The starting design was a 73-residue helical minibinder whose second and third helices lay against a helical face of its target, a group-specific protein from Bacillus cereus.

Target sequence: MNKSLSDSSNQLLQEIDRKMSIIESMLILRYISGYVPIEEAYEVHQMLLEVFQLLLMLQHESKMASLAKGLSLQLQTIQEAYTRIIR

Starting binder: MKEVLKEIKKVEKKIEELKEKGFDERAVRDVENAFEMILESIEENPEDPELLLNFLKFLGEHLDFLIELAERQ

Predicted starting complex, target first:
């Protein structure tokens, strides 16, 4: 049977979910304050790129393109929200 | 495909702009690595060209964000 997700695909999804949760928590705090320290901006940048790279790897796993597309839209939403806080 | 090439050139210009502003070399390298991953996906016959176009736009918007940070320094 080749219908199961690979262990590496499950690990990618778990890592993506973990990082997304962290970024969302950081966003909520800064939405309230209306300010992002420069050090935090670099940390968020690093985590956003890490998730982006994981999504690129996920879309290469066969049959994961639809899920990767959905997660990329969620990531874009987070990116847009963060940009509004900075400005 | 024409639209993809247009977005690739936009990202290239933004990376050069970020370098000109003297932004952190590690952060620039991380963006360049992500860009290269997208280009490899295009070359490997991607399943969804729209997905790859969205990836290019995401990276472009991220570069705009970093350029603004560099300007605030």
């Amino acid at each position: 049977m080749n219908k199961s997700l690979s262990d590496s695909s499950n690990q990618l999804l778990q890592e993506i979910d973990r990082k997304m949760s962290i970024i969302e928590s950081m966003l909520i705090l800064r939405y309230i304050s209306g300010y992002v320290p420069i050090e935090e901006a670099y940390e968020v940048h690093q985590m956003l790129l890490e998730v982006f790279q994981l999504l690129l790897m996920l879309q290469h796993e066969s049959k994961m393109a639809s899920l990767a597309k959905g997660l990329s839209l969620q990531l874009q939403t987070i990116q847009e929200a963060y940009t509004r806080i900075i400005r | 495909m024409k639209e993809v090439l247009k977005e690739i050139k936009k990202v290239e210009k933004k990376i050069e702009e970020l370098k000109e502003k003297g932004f952190d070399e590690r952060a620039v390298r991380d963006v360049e690595n992500a860009f290269e991953m997208i280009l490899e996906s295009i070359e490997e016959n991607p399943e969804d060209p729209e997905l790859l176009l969205n990836f290019l736009k995401f990276l472009g918007e991220h570069l705009d964000f970093l350029i603004e940070l560099a300007e605030r320094q």

The binder's Phe55 and Phe58 sat against the target's Phe52 and nearby leucines, while its Asp48 and Glu50 formed salt bridges with the target's Lys69. All structures and outcomes here were model predictions, and experiments might show otherwise.

The first candidate combined Leu51 to Glu with Leu66 to Ile and was predicted to be harmless, leaving the parent in place. Glu51 traded packing against the target's Gln59 and Lys69 for a hydrogen bond to Gln59, while Ile66 kept the leucine's contact with the target's His45.

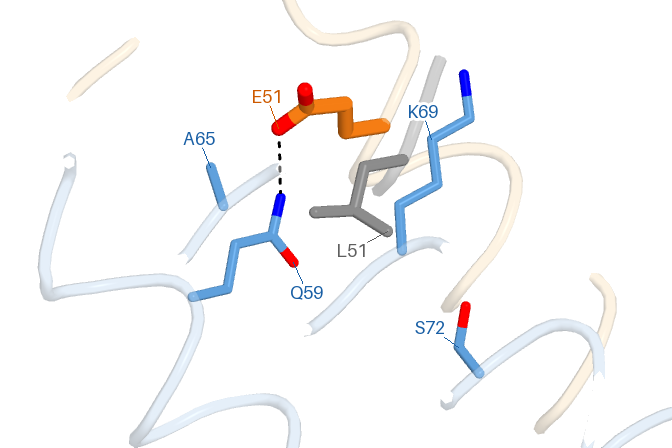
Leu51 to Glu near the target's Gln59 and Lys69, with the old side chain gray, the new one orange and target residues blue. Each close-up shows one of several predicted models, with close polar atoms joined by dashes; only those that persist from model to model count as bonds in the text.

Leu52 to Glu, in the third helix, outperformed the parent in silico and was carried forward. The leucine had made no lasting target contact. Glutamate rested against the target's Leu56 and hydrogen-bonded to its Gln59, probably suiting a spot where greasy and polar surfaces met.

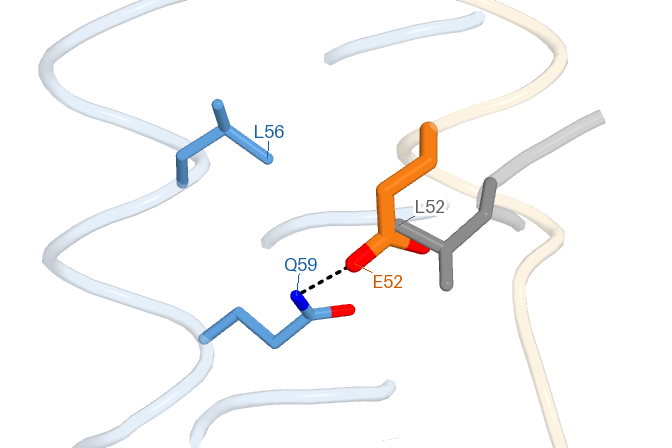
Leu52 to Glu with the target's Leu56 and Gln59.

Leu59 to Tyr together with Leu66 to Asn was predicted to be very harmful. Tyr59 pressed against the target's Leu49, which leucine had only grazed, while Asn66 largely gave up packing with the target's Tyr42. Crowding at 59 or lost hydrophobic contact at 66 could have been responsible.

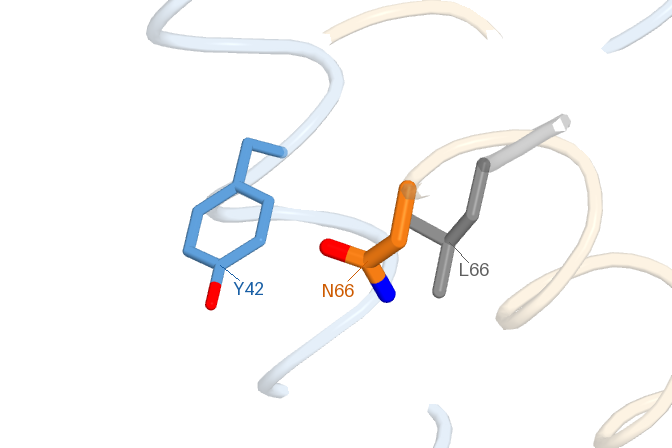
Leu66 to Asn beside the target's Tyr42.

Glu50 to Asp made no real difference in silico and was not kept. Both acids lay against the target's Lys69, so the shorter reach seemed tolerable.

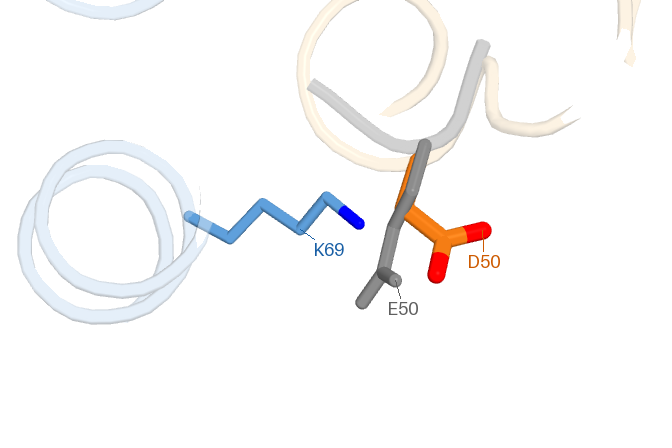
Glu50 to Asp beside the target's Lys69.

Phe58 to Trp was predicted to be harmless, and the parent stayed. The larger ring kept the packing with the target's Leu48, Leu49, Phe52 and Gln79 and reached its His45, but the backbone hydrogen bond to Gln79 disappeared.

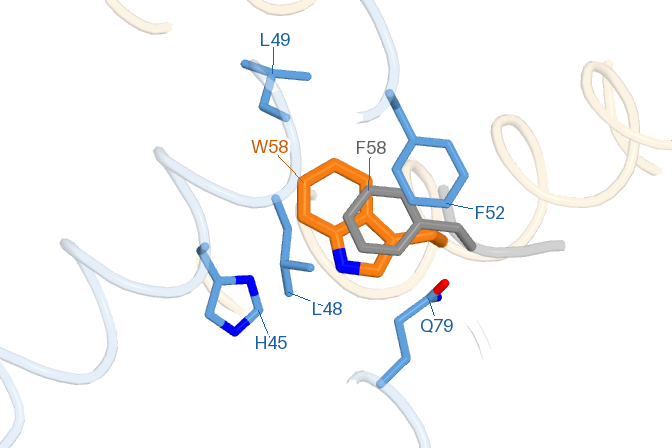
Phe58 to Trp among the target's His45, Leu48, Leu49, Phe52 and Gln79.

With Glu61 to Thr, the candidate again matched the parent in silico without replacing it. Either side chain leaned on the target's Gln79, suggesting that this contact needed no charge.

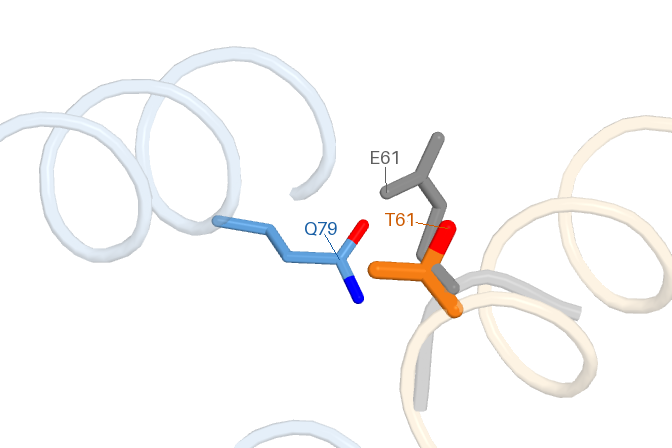
Glu61 to Thr next to the target's Gln79.

Glu68 to Lys underperformed in silico. Neither residue held a stable target contact, though the salt bridge to the target's Lys69 passed from the binder's Asp48 to its Glu50. A positive charge near the target's Arg87 may have been unwelcome, but the contacts did not establish that.

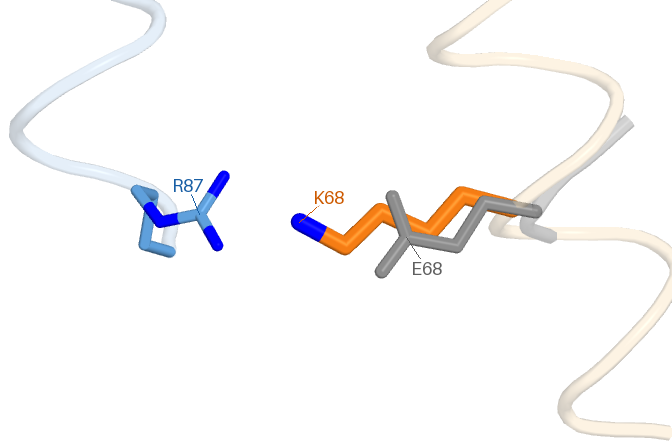
Glu68 to Lys near the target's Arg87.

Leu63 to Ile was predicted to be helpful and became part of the parent. Neither side chain engaged the target, but the binder shifted: its Ala34 and Ile38 met the target's Phe52, and its Asp30 made a backbone hydrogen bond with the target's Gln53. The branched isoleucine perhaps acted through the binder's own helix packing.

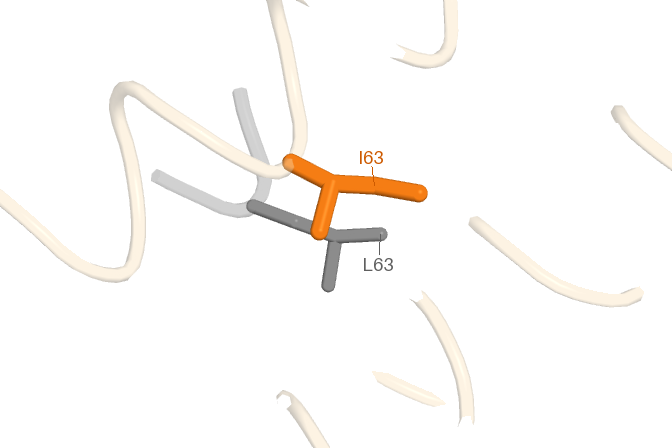
Leu63 to Ile, with no target residue close enough to be drawn.

Asn45 to Leu, in the loop after the second helix, underperformed badly in silico. Asparagine had only brushed the target's Gln59, whereas leucine lay against both Gln59 and His60. However, the binder's Glu44 lost its salt bridge to the target's Lys63. This polar edge may have suited leucine poorly, or the loop may have needed asparagine's backbone preferences.

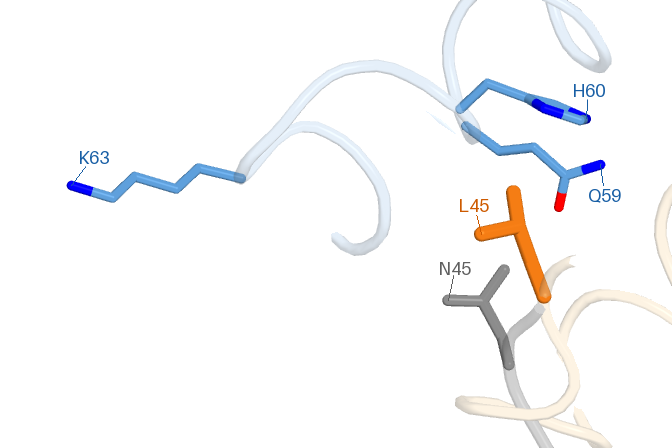
Asn45 to Leu by the target's Gln59, His60 and Lys63.

His62 to Leu was also predicted to be very harmful. Leucine kept the contacts with the target's His45 and Leu49 and added Leu48 and Gln79. Yet backbone hydrogen bonds from the binder's Phe58 and Ala70 were lost, and its Glu61 came close to the target's like-charged Glu80. The flat, polar ring may have helped seat the helix.

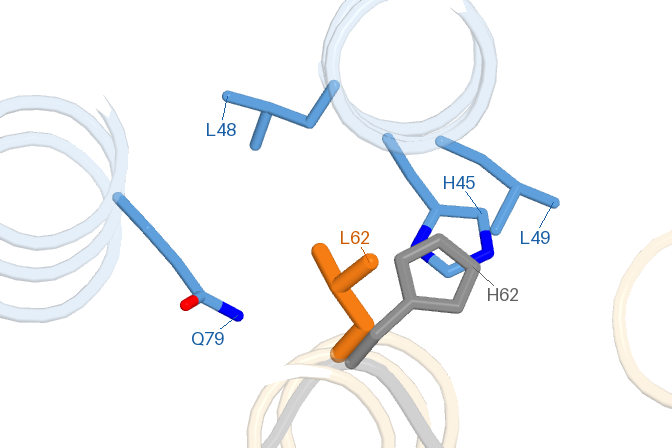
His62 to Leu among the target's His45, Leu48, Leu49 and Gln79.

For Leu59 to Lys, the predicted harm was large. Leucine had sat just within reach of the target's Leu49 and Phe52, and with lysine the binder could not be placed reliably. A charge was probably costly in such greasy surroundings.

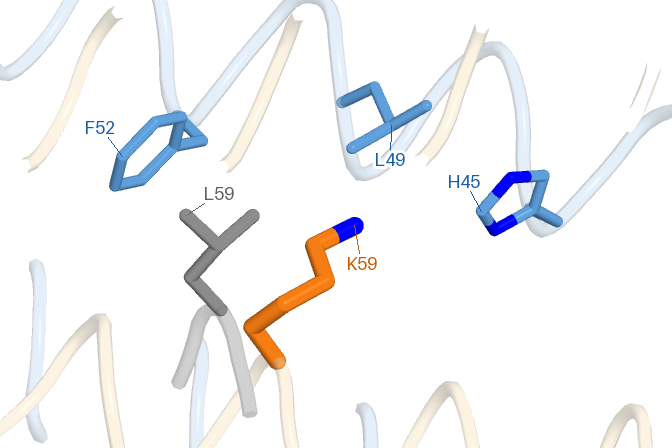
Leu59 to Lys near the target's His45, Leu49 and Phe52.

Met37 to Trp, in the second helix, underperformed in silico. Methionine had spanned the target's Gln53, Leu56 and Met57. Tryptophan lost Gln53, and the binder's Ala34 and Ile38 left the target's Phe52, suggesting that the rigid ring fitted less well than a flexible chain.

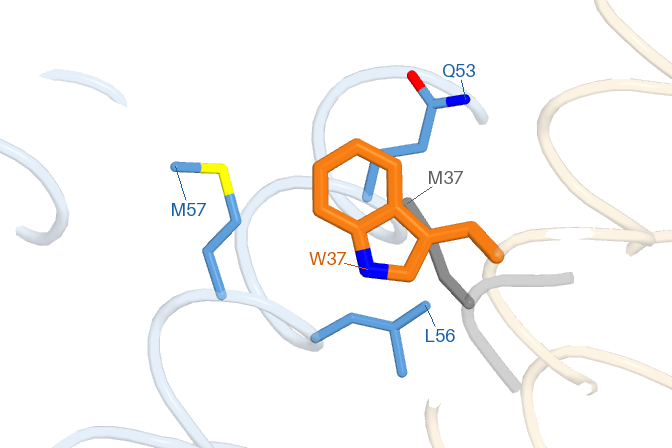
Met37 to Trp against the target's Gln53, Leu56 and Met57.

Glu44 to His was predicted to be harmful. Glutamate had hydrogen-bonded to the target's His60 and paired with its Lys63. Histidine, shorter and lacking the negative charge, only skimmed His60, and the binder moved.

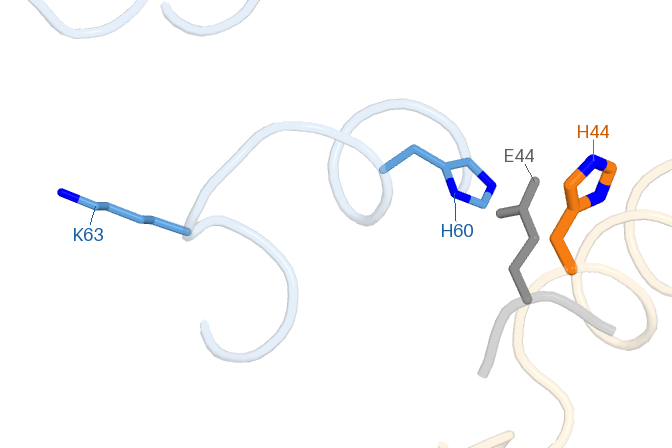
Glu44 to His facing the target's His60 and Lys63.

Glu50 to Ser combined with Asn54 to Gln outperformed the parent in silico, and both were kept. Ser50 replaced a salt bridge to the target's Lys69 with a hydrogen bond. Asn54 had hardly reached the target's Ser72, but the longer Gln54 lay against the target's Phe52 and Ser72 and hydrogen-bonded to the Ser72 backbone and Gln79. The binder also shifted, so that its Ser41 bonded to the target's His60. Neither mutation was tested alone, so the credit could not be divided.

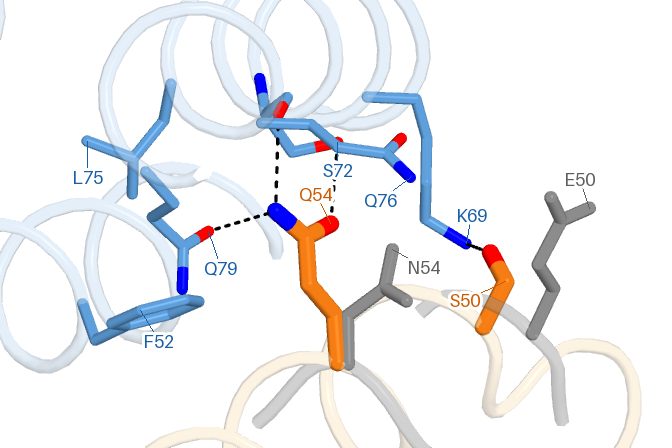
Asn54 to Gln and Glu50 to Ser near the target's Phe52, Lys69, Ser72 and Gln79, with the old binder laid onto the new pose.

Ala34 to Ser was predicted to be harmless and was not adopted. Alanine had lightly touched the target's Leu49 and Gln53. Serine hydrogen-bonded to Gln53, but the binder's Ser50 let go of the target's Lys69 and its Met37 left the target's Leu56, perhaps cancelling any gain.

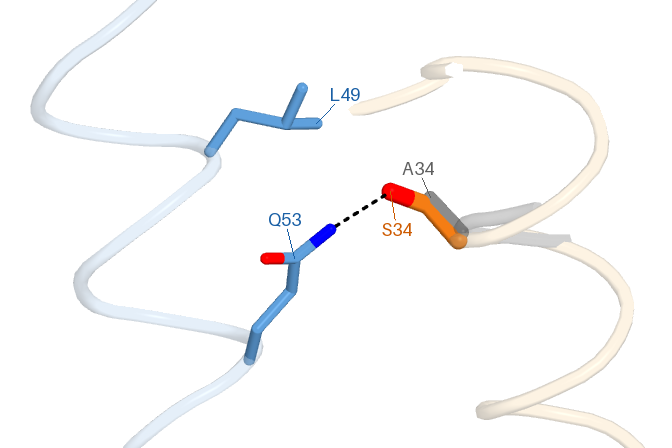
Ala34 to Ser near the target's Leu49 and Gln53.

Phe58 to Val underperformed severely in silico. Valine kept the target's Leu49 and Phe52 and touched its Gln79, but no longer reached its His45 or Leu48. Since tryptophan had been tolerated, this site appeared to need a large side chain.

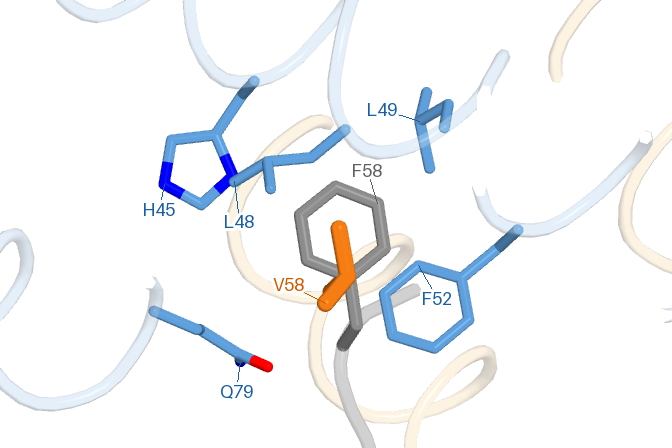
Phe58 to Val among the target's His45, Leu48, Leu49, Phe52 and Gln79.

The best design carried Glu50 to Ser, Leu52 to Glu, Asn54 to Gln and Leu63 to Ile. It far outperformed the start in silico, with a confidently predicted interface.

Final binder: MKEVLKEIKKVEKKIEELKEKGFDERAVRDVENAFEMILESIEENPEDPSLELQFLKFLGEHIDFLIELAERQ

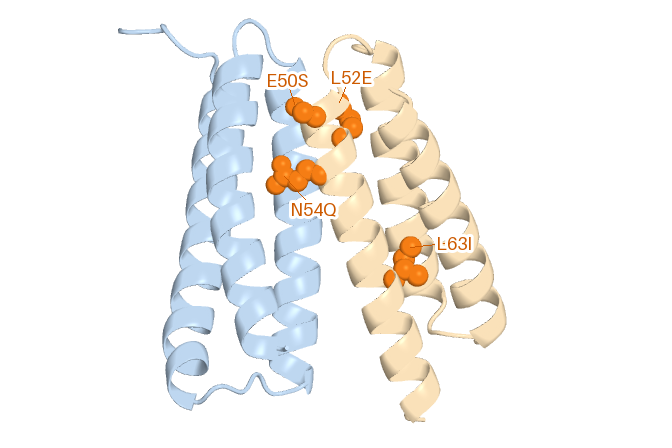
The final complex, with the target pale blue, the binder pale orange and the side chains that differ from the start as orange spheres.

Overall, the predictions favored hydrophobic coverage of the target's Leu48, Leu49, Phe52 and Leu56, supplied by the binder's Leu51, Phe55, a large aromatic at 58 and a flexible Met37. Further along, the binder's His62 bonded to the target's His45, and its Phe65 and Leu69 covered the target's Ile38 and Tyr42. Behind the interface, isoleucine was preferred at binder position 63.

Around that center, the predictions favored polar binder residues: Glu52 for the target's Gln59, Ser41 and Glu44 for its His60, Asp48 for its Lys69, and the pairing of Ser50 with Gln54 for its Lys69, Ser72 and Gln79. In the binder, they argued against shrinking Phe58, lysine at 59 or 68, tryptophan at 37, histidine at 44, Tyr59 combined with Asn66, and leucine at 45 or 62, even where it added contacts.